Stepwise mutation of a nanobody against a universal stress protein

The target was a member of the universal stress protein family from Eubacteriales, possibly a single domain of a longer protein. Its site ran from a helix bearing both acidic and hydrophobic side chains, through a short loop, into a strand.

Target sequence: MYIKDNIMVCVTQQKTCERLISNGSRLKESFGSELYVIHVVKDGDNFLYDDKEPDALQYLFNISKEAGAELTVLRSDDVVETLKTFAKEKSIGHIVLGEPPKTRKACVIDDLIVSLPQSKFHVIPAN

Starting nanobody (VHH) sequence: QWQLVESGGGLVQAGGSLRLSCTASGFISSVRLSGWYRQTAGNEREWVAMIRSSGSISYADSVKGRFTISRDNAKNTVYLQMNSLKPEDTAVYYCATPPPGVPQFTSWGQGTPVTVSS

Here is the predicted structure of the unmutated complex.
Amino acid sequence: MYIKDNIMVCVTQQKTCERLISNGSRLKESFGSELYVIHVVKDGDNFLYDDKEPDALQYLFNISKEAGAELTVLRSDDVVETLKTFAKEKSIGHIVLGEPPKTRKACVIDDLIVSLPQSKFHVIPAN
Amino acid sequence: QWQLVESGGGLVQAGGSLRLSCTASGFISSVRLSGWYRQTAGNEREWVAMIRSSGSISYADSVKGRFTISRDNAKNTVYLQMNSLKPEDTAVYYCATPPPGVPQFTSWGQGTPVTVSS
Repeated sequence: MYIKDNIMVCVTQQKTCERLISNGSRLKESFGSELYVIHVVKDGDNFLYDDKEPDALQYLFNISKEAGAELTVLRSDDVVETLKTFAKEKSIGHIVLGEPPKTRKACVIDDLIVSLPQSKFHVIPAN
Repeated sequence: QWQLVESGGGLVQAGGSLRLSCTASGFISSVRLSGWYRQTAGNEREWVAMIRSSGSISYADSVKGRFTISRDNAKNTVYLQMNSLKPEDTAVYYCATPPPGVPQFTSWGQGTPVTVSS
């Protein structure tokens, strides 16, 4: 089984993005691979789900750059397909995600696991 | 060691039905998800169906309305009921169930071949 070494950090909330990117940076250092940070937001949602932070995208750009990551920010209603396509284009073998709220019955993580069965998932606890 | 064994494949005429089984070597009651894939020669494995720990189910568009995934936690078994089979469903079918607490597949079963004749 071939394991791709590049790392995709999927950020959704400003309060967690630095922790997620830090985890991705550790993997990059371990594998000597490329680090990508991606934020996909649905139409009508605020970037990083924080309407009180007008500079949320600048903050994300700064911490991504400090981690040596390429940042991609996209607006799409099909989050899973967008992430799947990105992962294939960038030869992603490691996916870093935050743990979703326990109240969700269906989540992006499960859909990604089945769509990218050769990838390793690093699910980071919320707290 | 986590192991998965598929069974129930065979030769069937178009319009027919088969029930596939996948038995895990450990408990499936707490795994994140259980899924079925299929593969034809020269192609990557194609996802077919998933049942999540919550009981929530998803299917690939090509099988919706014809295939049903289910599980029996007491038997550590995941099933795929395949109805209204078409020649296009001809493939080797694999189950994939991550071990408890693991968010990725660590191994695959040997597969069970299904041939649908016209």

Numbering is sequential along each chain and follows no antibody scheme. All structures and effects described here were computed by a predictive model, and none was confirmed by experiment.

On the target, the helix presented Asp110 and Asp111 beside Ile113 and Val114, the loop supplied Pro117, and the strand ran from Lys120 to Val123. Each step mutated the best nanobody so far, called the reference, which was initially the starting design.

Step 1 combined R32K, L33N and P103L. In CDR1, Arg32 had formed a salt bridge with target Asp110, and Leu33 had rested on Asp110, Ile113 and Val114. In CDR3, Pro103 had touched target Phe121 and Val123. The variant came out behind in the prediction and could not be placed reliably on the target. A polar asparagine may have suited the hydrophobic patch poorly, although the three effects could not be separated.

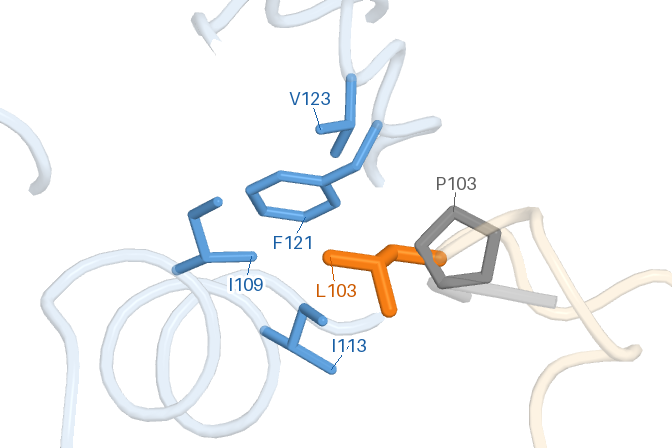
P103L near target Phe121 and Val123, with the old side chain in gray, the new one in orange and target residues in blue. In every panel, a dashed line is a polar contact in that particular model; the description keeps to bonds found in a majority of the models.

Step 2 made Q104L alone. Gln104 of CDR3 had lain against target Lys120 and hydrogen-bonded to the backbone of Phe121. The predicted effect was negative, and the binding geometry became uncertain. Leucine lacks glutamine's amide, so lost polar interactions beside the strand were a plausible cause.

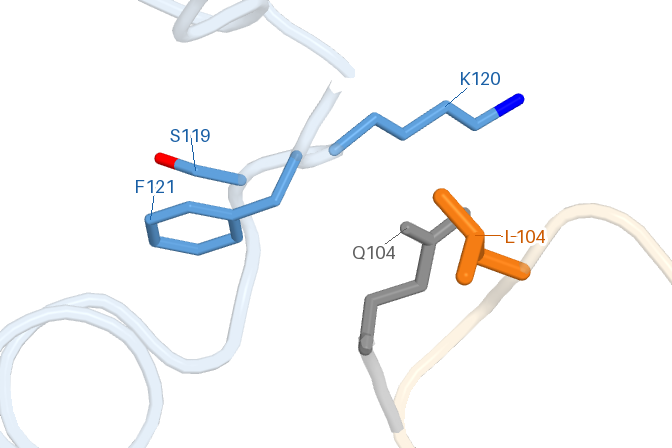
Q104L, overlaid on the reference pose, beside target Ser119, Lys120 and Phe121.

Step 3 changed both CDR1 contacts with the helix, through R32K and L33I, and added R52N in CDR2, where Arg52 had formed salt bridges with target Asp110 and Asp111. By the model, this variant was less likely to bind. No dependable contacts emerged, but asparagine could not have replaced the charge pairing of Arg52.

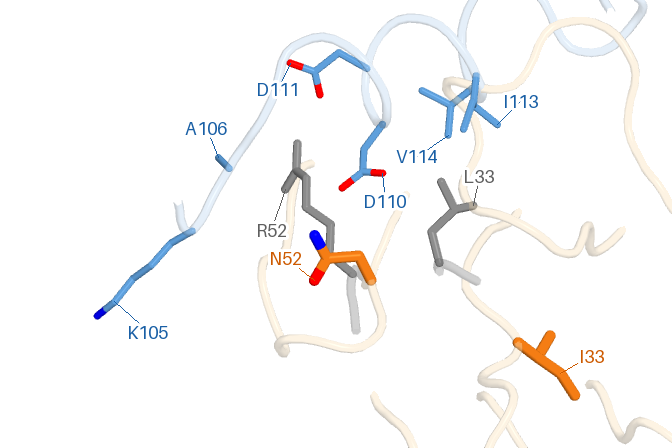
R52N and L33I, overlaid on the reference pose, near target Asp110, Asp111, Ile113 and Val114.

Step 4 joined L33I to M50H and S54T in CDR2. Like Leu33, Met50 had touched target Asp110 and Val114, whereas Ser54 had no consistent partner. The variant came out behind, with no clear predicted placement. The more polar histidine or the branched isoleucine may have fitted poorly against Val114.

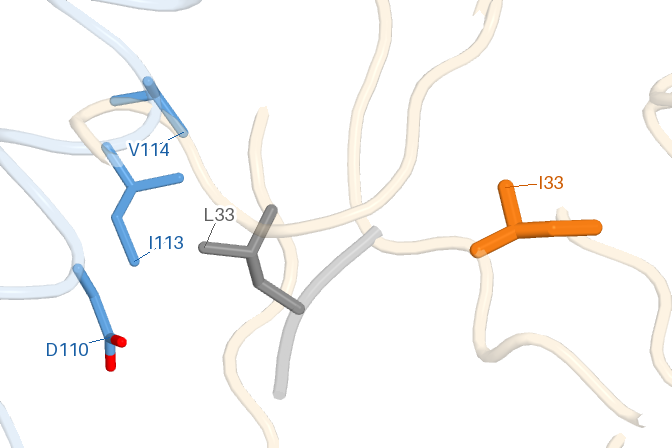
L33I, overlaid on the reference pose, facing target Asp110, Ile113 and Val114.

Step 5 introduced L33R, R52Y and Q104E, replacing residues that had met the target's hydrophobic patch, aspartate pair and strand, respectively. The predicted effect was negative, and the complex was poorly defined. Possible costs included a charge placed beside target Ile113 and Val114 and the loss of another beside the aspartates.

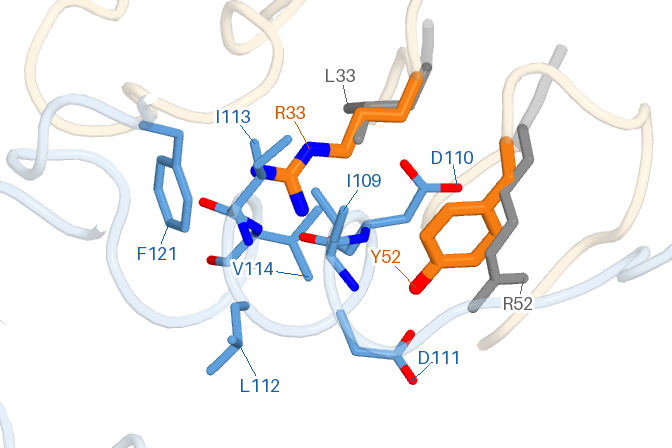
R52Y and L33R, overlaid on the reference pose, along the target segment from Ile109 to Val114.

Step 6 tested M50W alone, at the methionine lying on target Asp110 and Val114. The model rated the variant less likely to bind and found no convincing arrangement for it. Tryptophan's rigid double ring was perhaps too large for the space.

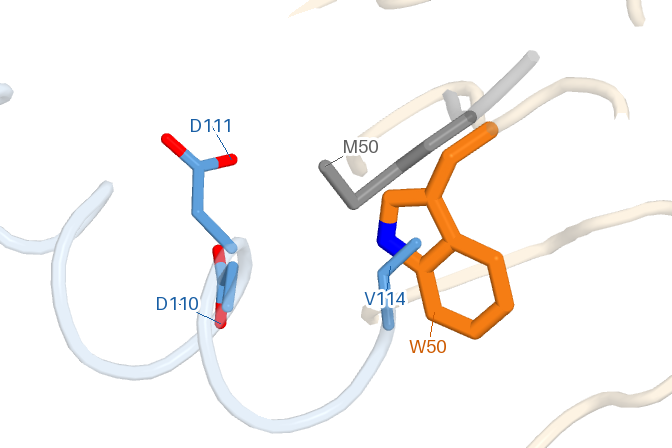
M50W beside target Asp110, Asp111 and Val114.

Step 7 made R32D, S56R and P103M. Arg32 had paired with target Asp110, Pro103 had rested on the strand, and Ser56 of CDR2 had made no regular contact. This combination came out behind in the prediction, its orientation unresolved. Repulsion between the new aspartate and target Asp110 may have contributed.

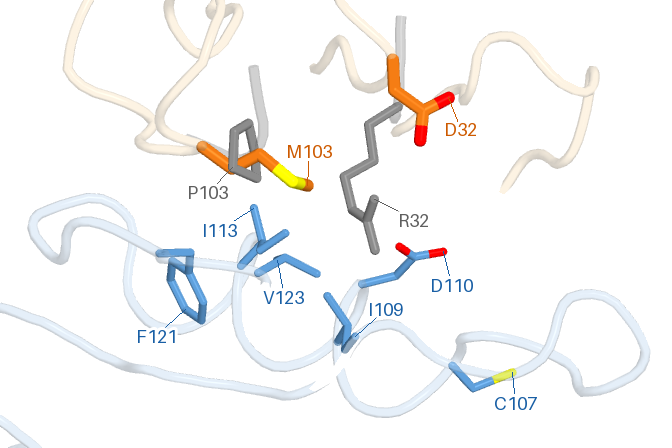
P103M and R32D near target Ile109, Asp110, Phe121 and Val123.

Step 8 combined R52K, at the contact with the target's aspartates, with P103L and Q104K, at the contacts with its strand. The predicted effect was negative, and no contacts could be trusted. Although position 52 kept its charge, the new Lys104 may have been repelled by target Lys120, or losing the proline may have loosened CDR3.

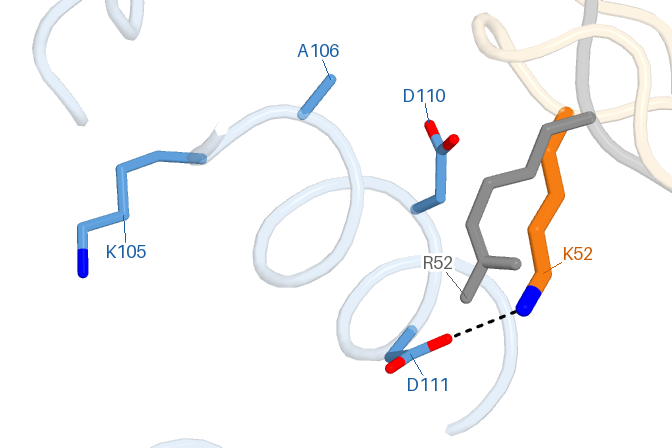
R52K near target Lys105, Ala106, Asp110 and Asp111.

Step 9 applied R32K, M50Y and R52N to residues that had all touched target Asp110. The variant was less likely to bind, by the model, and its position was uncertain. Weaker charge pairing with the helix was one possible explanation.

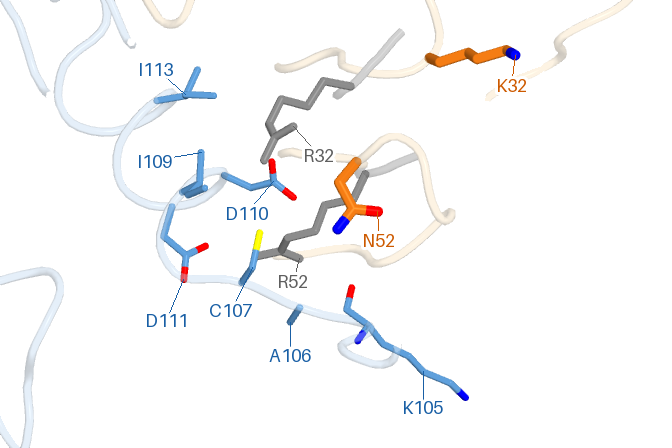
R32K and R52N, overlaid on the reference pose, around target Asp110 and Asp111.

Step 10 made F105P in CDR3, where Phe105 had covered target Ile113, Val114 and Pro117. It came out behind in the prediction, without a reliable complex. Proline both removed the aromatic surface and constrained the backbone, and either change could have mattered.

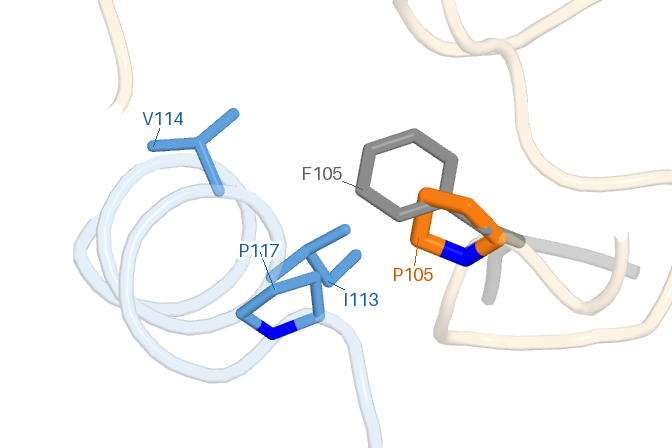
F105P, overlaid on the reference pose, by target Ile113, Val114 and Pro117.

Step 11 brought together S54R, Q104L and F105L. Ser54 had lacked a steady partner, Gln104 had held the target strand, and Phe105 had spanned helix and loop. The predicted effect was negative and left the interface undefined. Q104L had already been unfavorable alone, so little could be inferred about its companions.

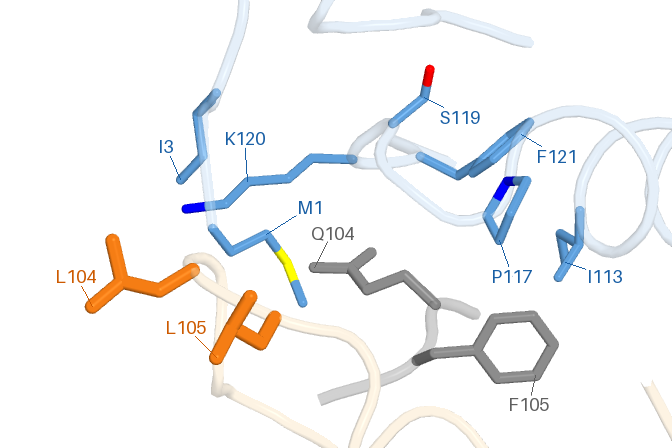
Q104L and F105L, overlaid on the reference pose, near target Ile113, Pro117, Lys120 and Phe121.

Step 12 tested M50F, again replacing the methionine on target Asp110 and Val114. The variant came out ahead in the prediction and became the reference. Phe50 touched only Val114. Framework Tyr37 stopped packing against that valine, and Arg52 lost its salt bridge to target Asp110. These losses did not explain the gain, although a nonpolar ring smaller than tryptophan's may have fitted the valine well.

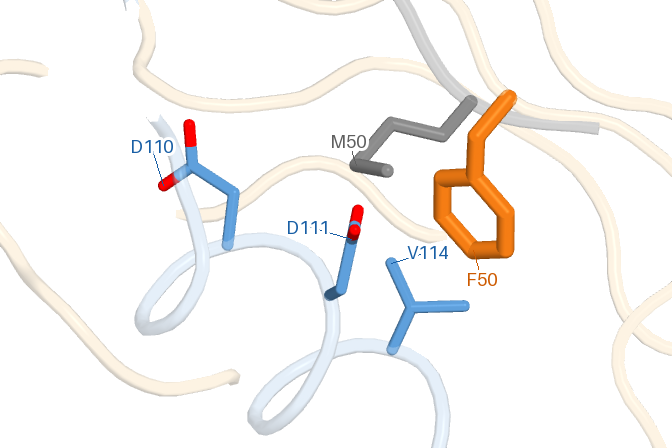
M50F beside target Asp110, Asp111 and Val114.

Step 13 made F105Q, replacing a ring that now lay on target Ile113 and Pro117. By the model, the variant was far less likely to bind, and it had no dependable placement. In this background, the interface apparently relied on the hydrophobic contact of Phe105.

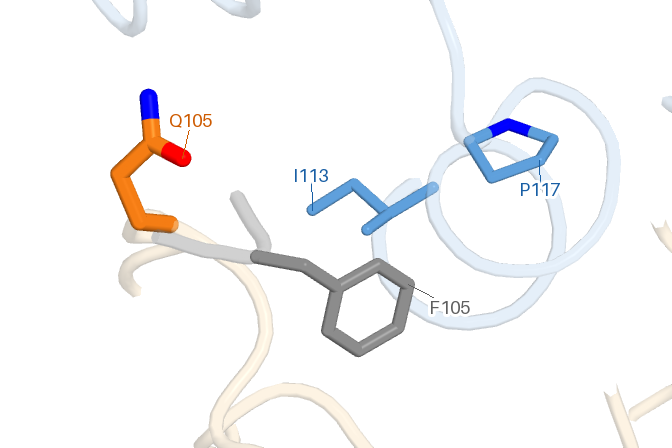
F105Q near target Ile113 and Pro117.

Step 14 combined F50M, P99G and F105Q. Phe50 had touched target Val114, Phe105 had touched Ile113 and Pro117, and Pro99 of CDR3 had no steady contact. The predicted effect was positive, giving a new reference that differed from the start only by P99G and F105Q.

Met50 again reached target Asp110 as well as Val114, and Gln105 lay against target Lys120. Gly99 made no steady contact, but its neighbor Pro98 now met target Ile113. Arg52 recovered its salt bridge to target Asp110, Arg32 regained contact with Ile109, and Pro103 lost contact with Val123. Glycine may have let CDR3 rearrange so that Pro98 covered part of the surface vacated by Phe105, but no variant isolated P99G. The contrast with step 13 showed how differently one mutation could fare depending on its companions.

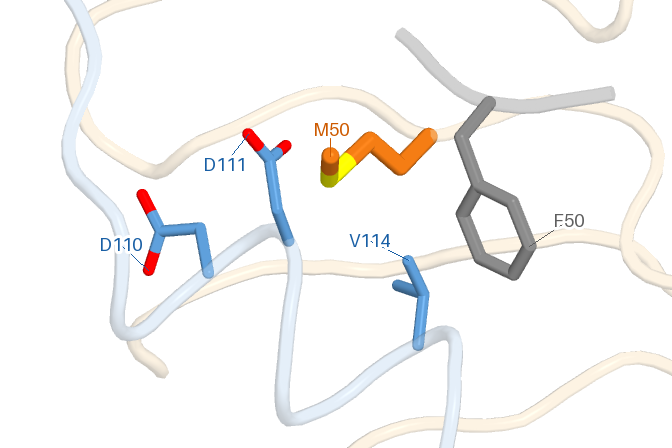
F50M beside target Asp110, Asp111 and Val114.

Step 15 introduced R32G, M50Y and Q105E. Arg32 had touched target Ile109 and paired with Asp110, Met50 had lain on the helix, and Gln105 had met target Lys120. The variant came out far behind in the prediction, with no trustworthy geometry. Any attraction between glutamate and Lys120 was evidently insufficient, perhaps because the helix lost a positive partner and faced a bulky, partly polar tyrosine.

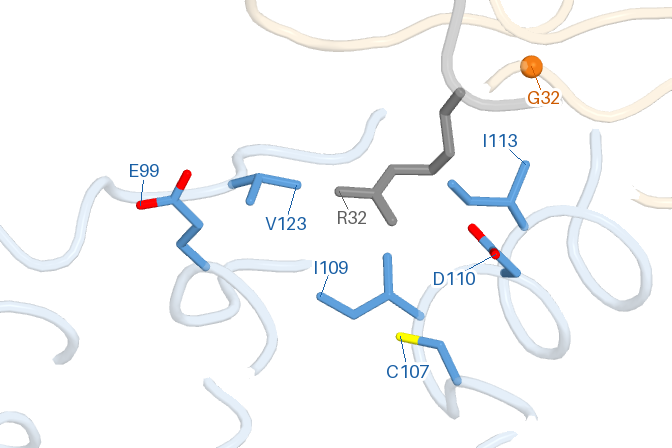
R32G near target Cys107, Ile109, Asp110 and Ile113.

Step 16 made R32L, L33V and R52Q. The arginines had supplied the salt bridges to the target's aspartates, and Leu33 had touched target Asp110, Ile113 and Val114. This variant was more likely to bind, by the model, and all three mutations passed into the reference.

The nanobody shifted on the target. Leu32 had no consistent contact, Val33 touched target Asp110 and Val114, and Gln52 rested on Asp111. Met50 moved from target Asp110 to Asp111, while Ser53 of CDR2 gained contact with target Ala106 and a backbone hydrogen bond to Asp111. Framework Trp47 left target Val114, and Thr106 of CDR3 lost a hydrogen bond to the backbone of target Pro117. The shorter side chains may together have allowed a better fit around CDR2. Exposed salt bridges often contribute little net stability because water competes for the charges, which could explain why they were dispensable here.

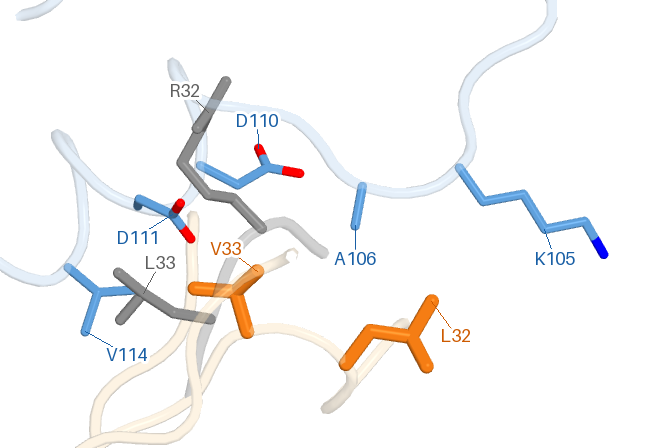
L33V and R32L, with the previous nanobody overlaid on the new pose, near target Asp110, Asp111 and Val114.

Step 17 tested T106W. In the reference, Thr106 had hydrogen-bonded to the backbone of target Ile113 and touched Pro117. The predicted effect was strongly negative, and the model could not settle on a complex. Tryptophan probably crowded a position where a small hydroxyl-bearing residue had approached the target backbone closely.

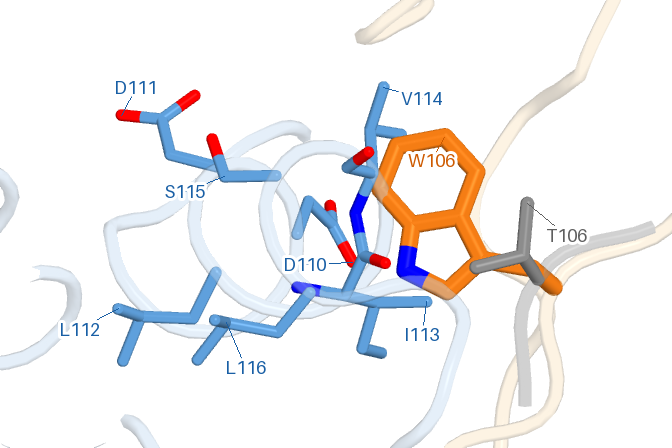
T106W, overlaid on the reference pose, along the target segment from Asp110 to Leu116.

Step 18 combined G99I, Q104Y and Q105F in CDR3. Gly99 had only grazed target Ile113, Gln104 had packed against Ile113 and shared a backbone-to-backbone hydrogen bond with Phe121, and Gln105 had touched target Lys120. The variant came out far behind in the prediction, and its contacts could not be assigned. Three bulkier side chains may have disrupted the loop's fit, even though phenylalanine had served at position 105 earlier.

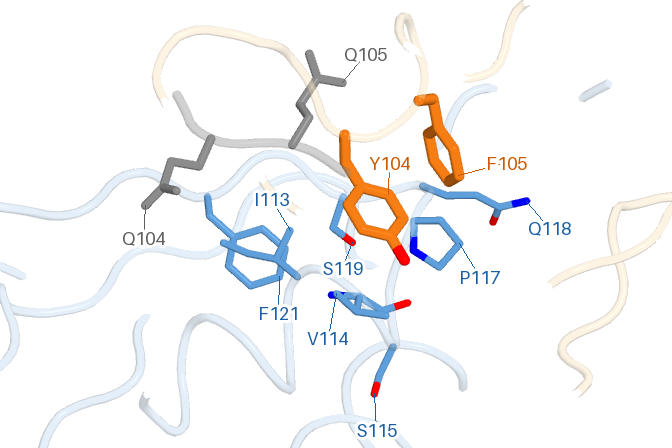
Q104Y and Q105F, overlaid on the reference pose, near target Ile113, Pro117 and Phe121.

The best design overall was that of step 16, carrying R32L, L33V, R52Q, P99G and F105Q. It came out far ahead of the start in the prediction, with a confidently modelled interface.

Final nanobody sequence: QWQLVESGGGLVQAGGSLRLSCTASGFISSVLVSGWYRQTAGNEREWVAMIQSSGSISYADSVKGRFTISRDNAKNTVYLQMNSLKPEDTAVYYCATPGPGVPQQTSWGQGTPVTVSS

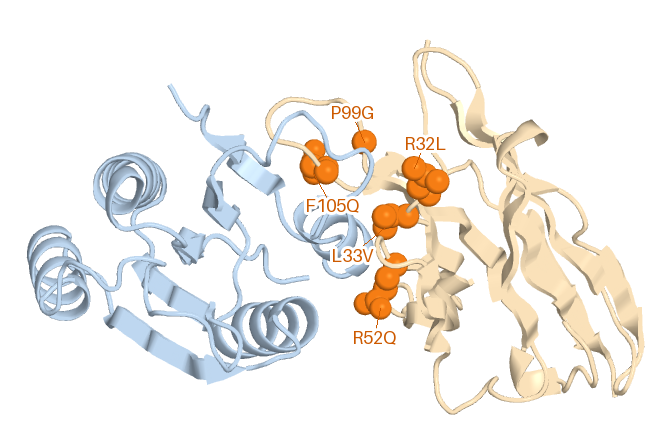
The whole final complex, with the target in pale blue, the nanobody in pale orange and side chains that differ from the start as orange spheres.

Taken together, the predictions favored a binder that covered target Ile113 and Val114 with modest nonpolar side chains, here Val33, Met50 and Pro98, and met target Pro117 with the framework aromatics Tyr37 and Trp108. Hydrogen bonds to the target backbone accompanied this packing, from Tyr37 to Val114, Thr106 to Ile113 and Gln104 to Phe121. The binder's Pro103 and Gln105 lay along the strand, and its neutral polar Gln52 and Ser53 met target Asp111 without salt bridges.

The predictions argued against tryptophan at binder positions 50 and 106 and, in the starting background, leucine at 104 and proline at 105. Glutamine at 105 was favored only alongside Gly99 and Met50, and replacing the arginines only as the set Leu32, Val33 and Gln52, so each of these groups was best kept together.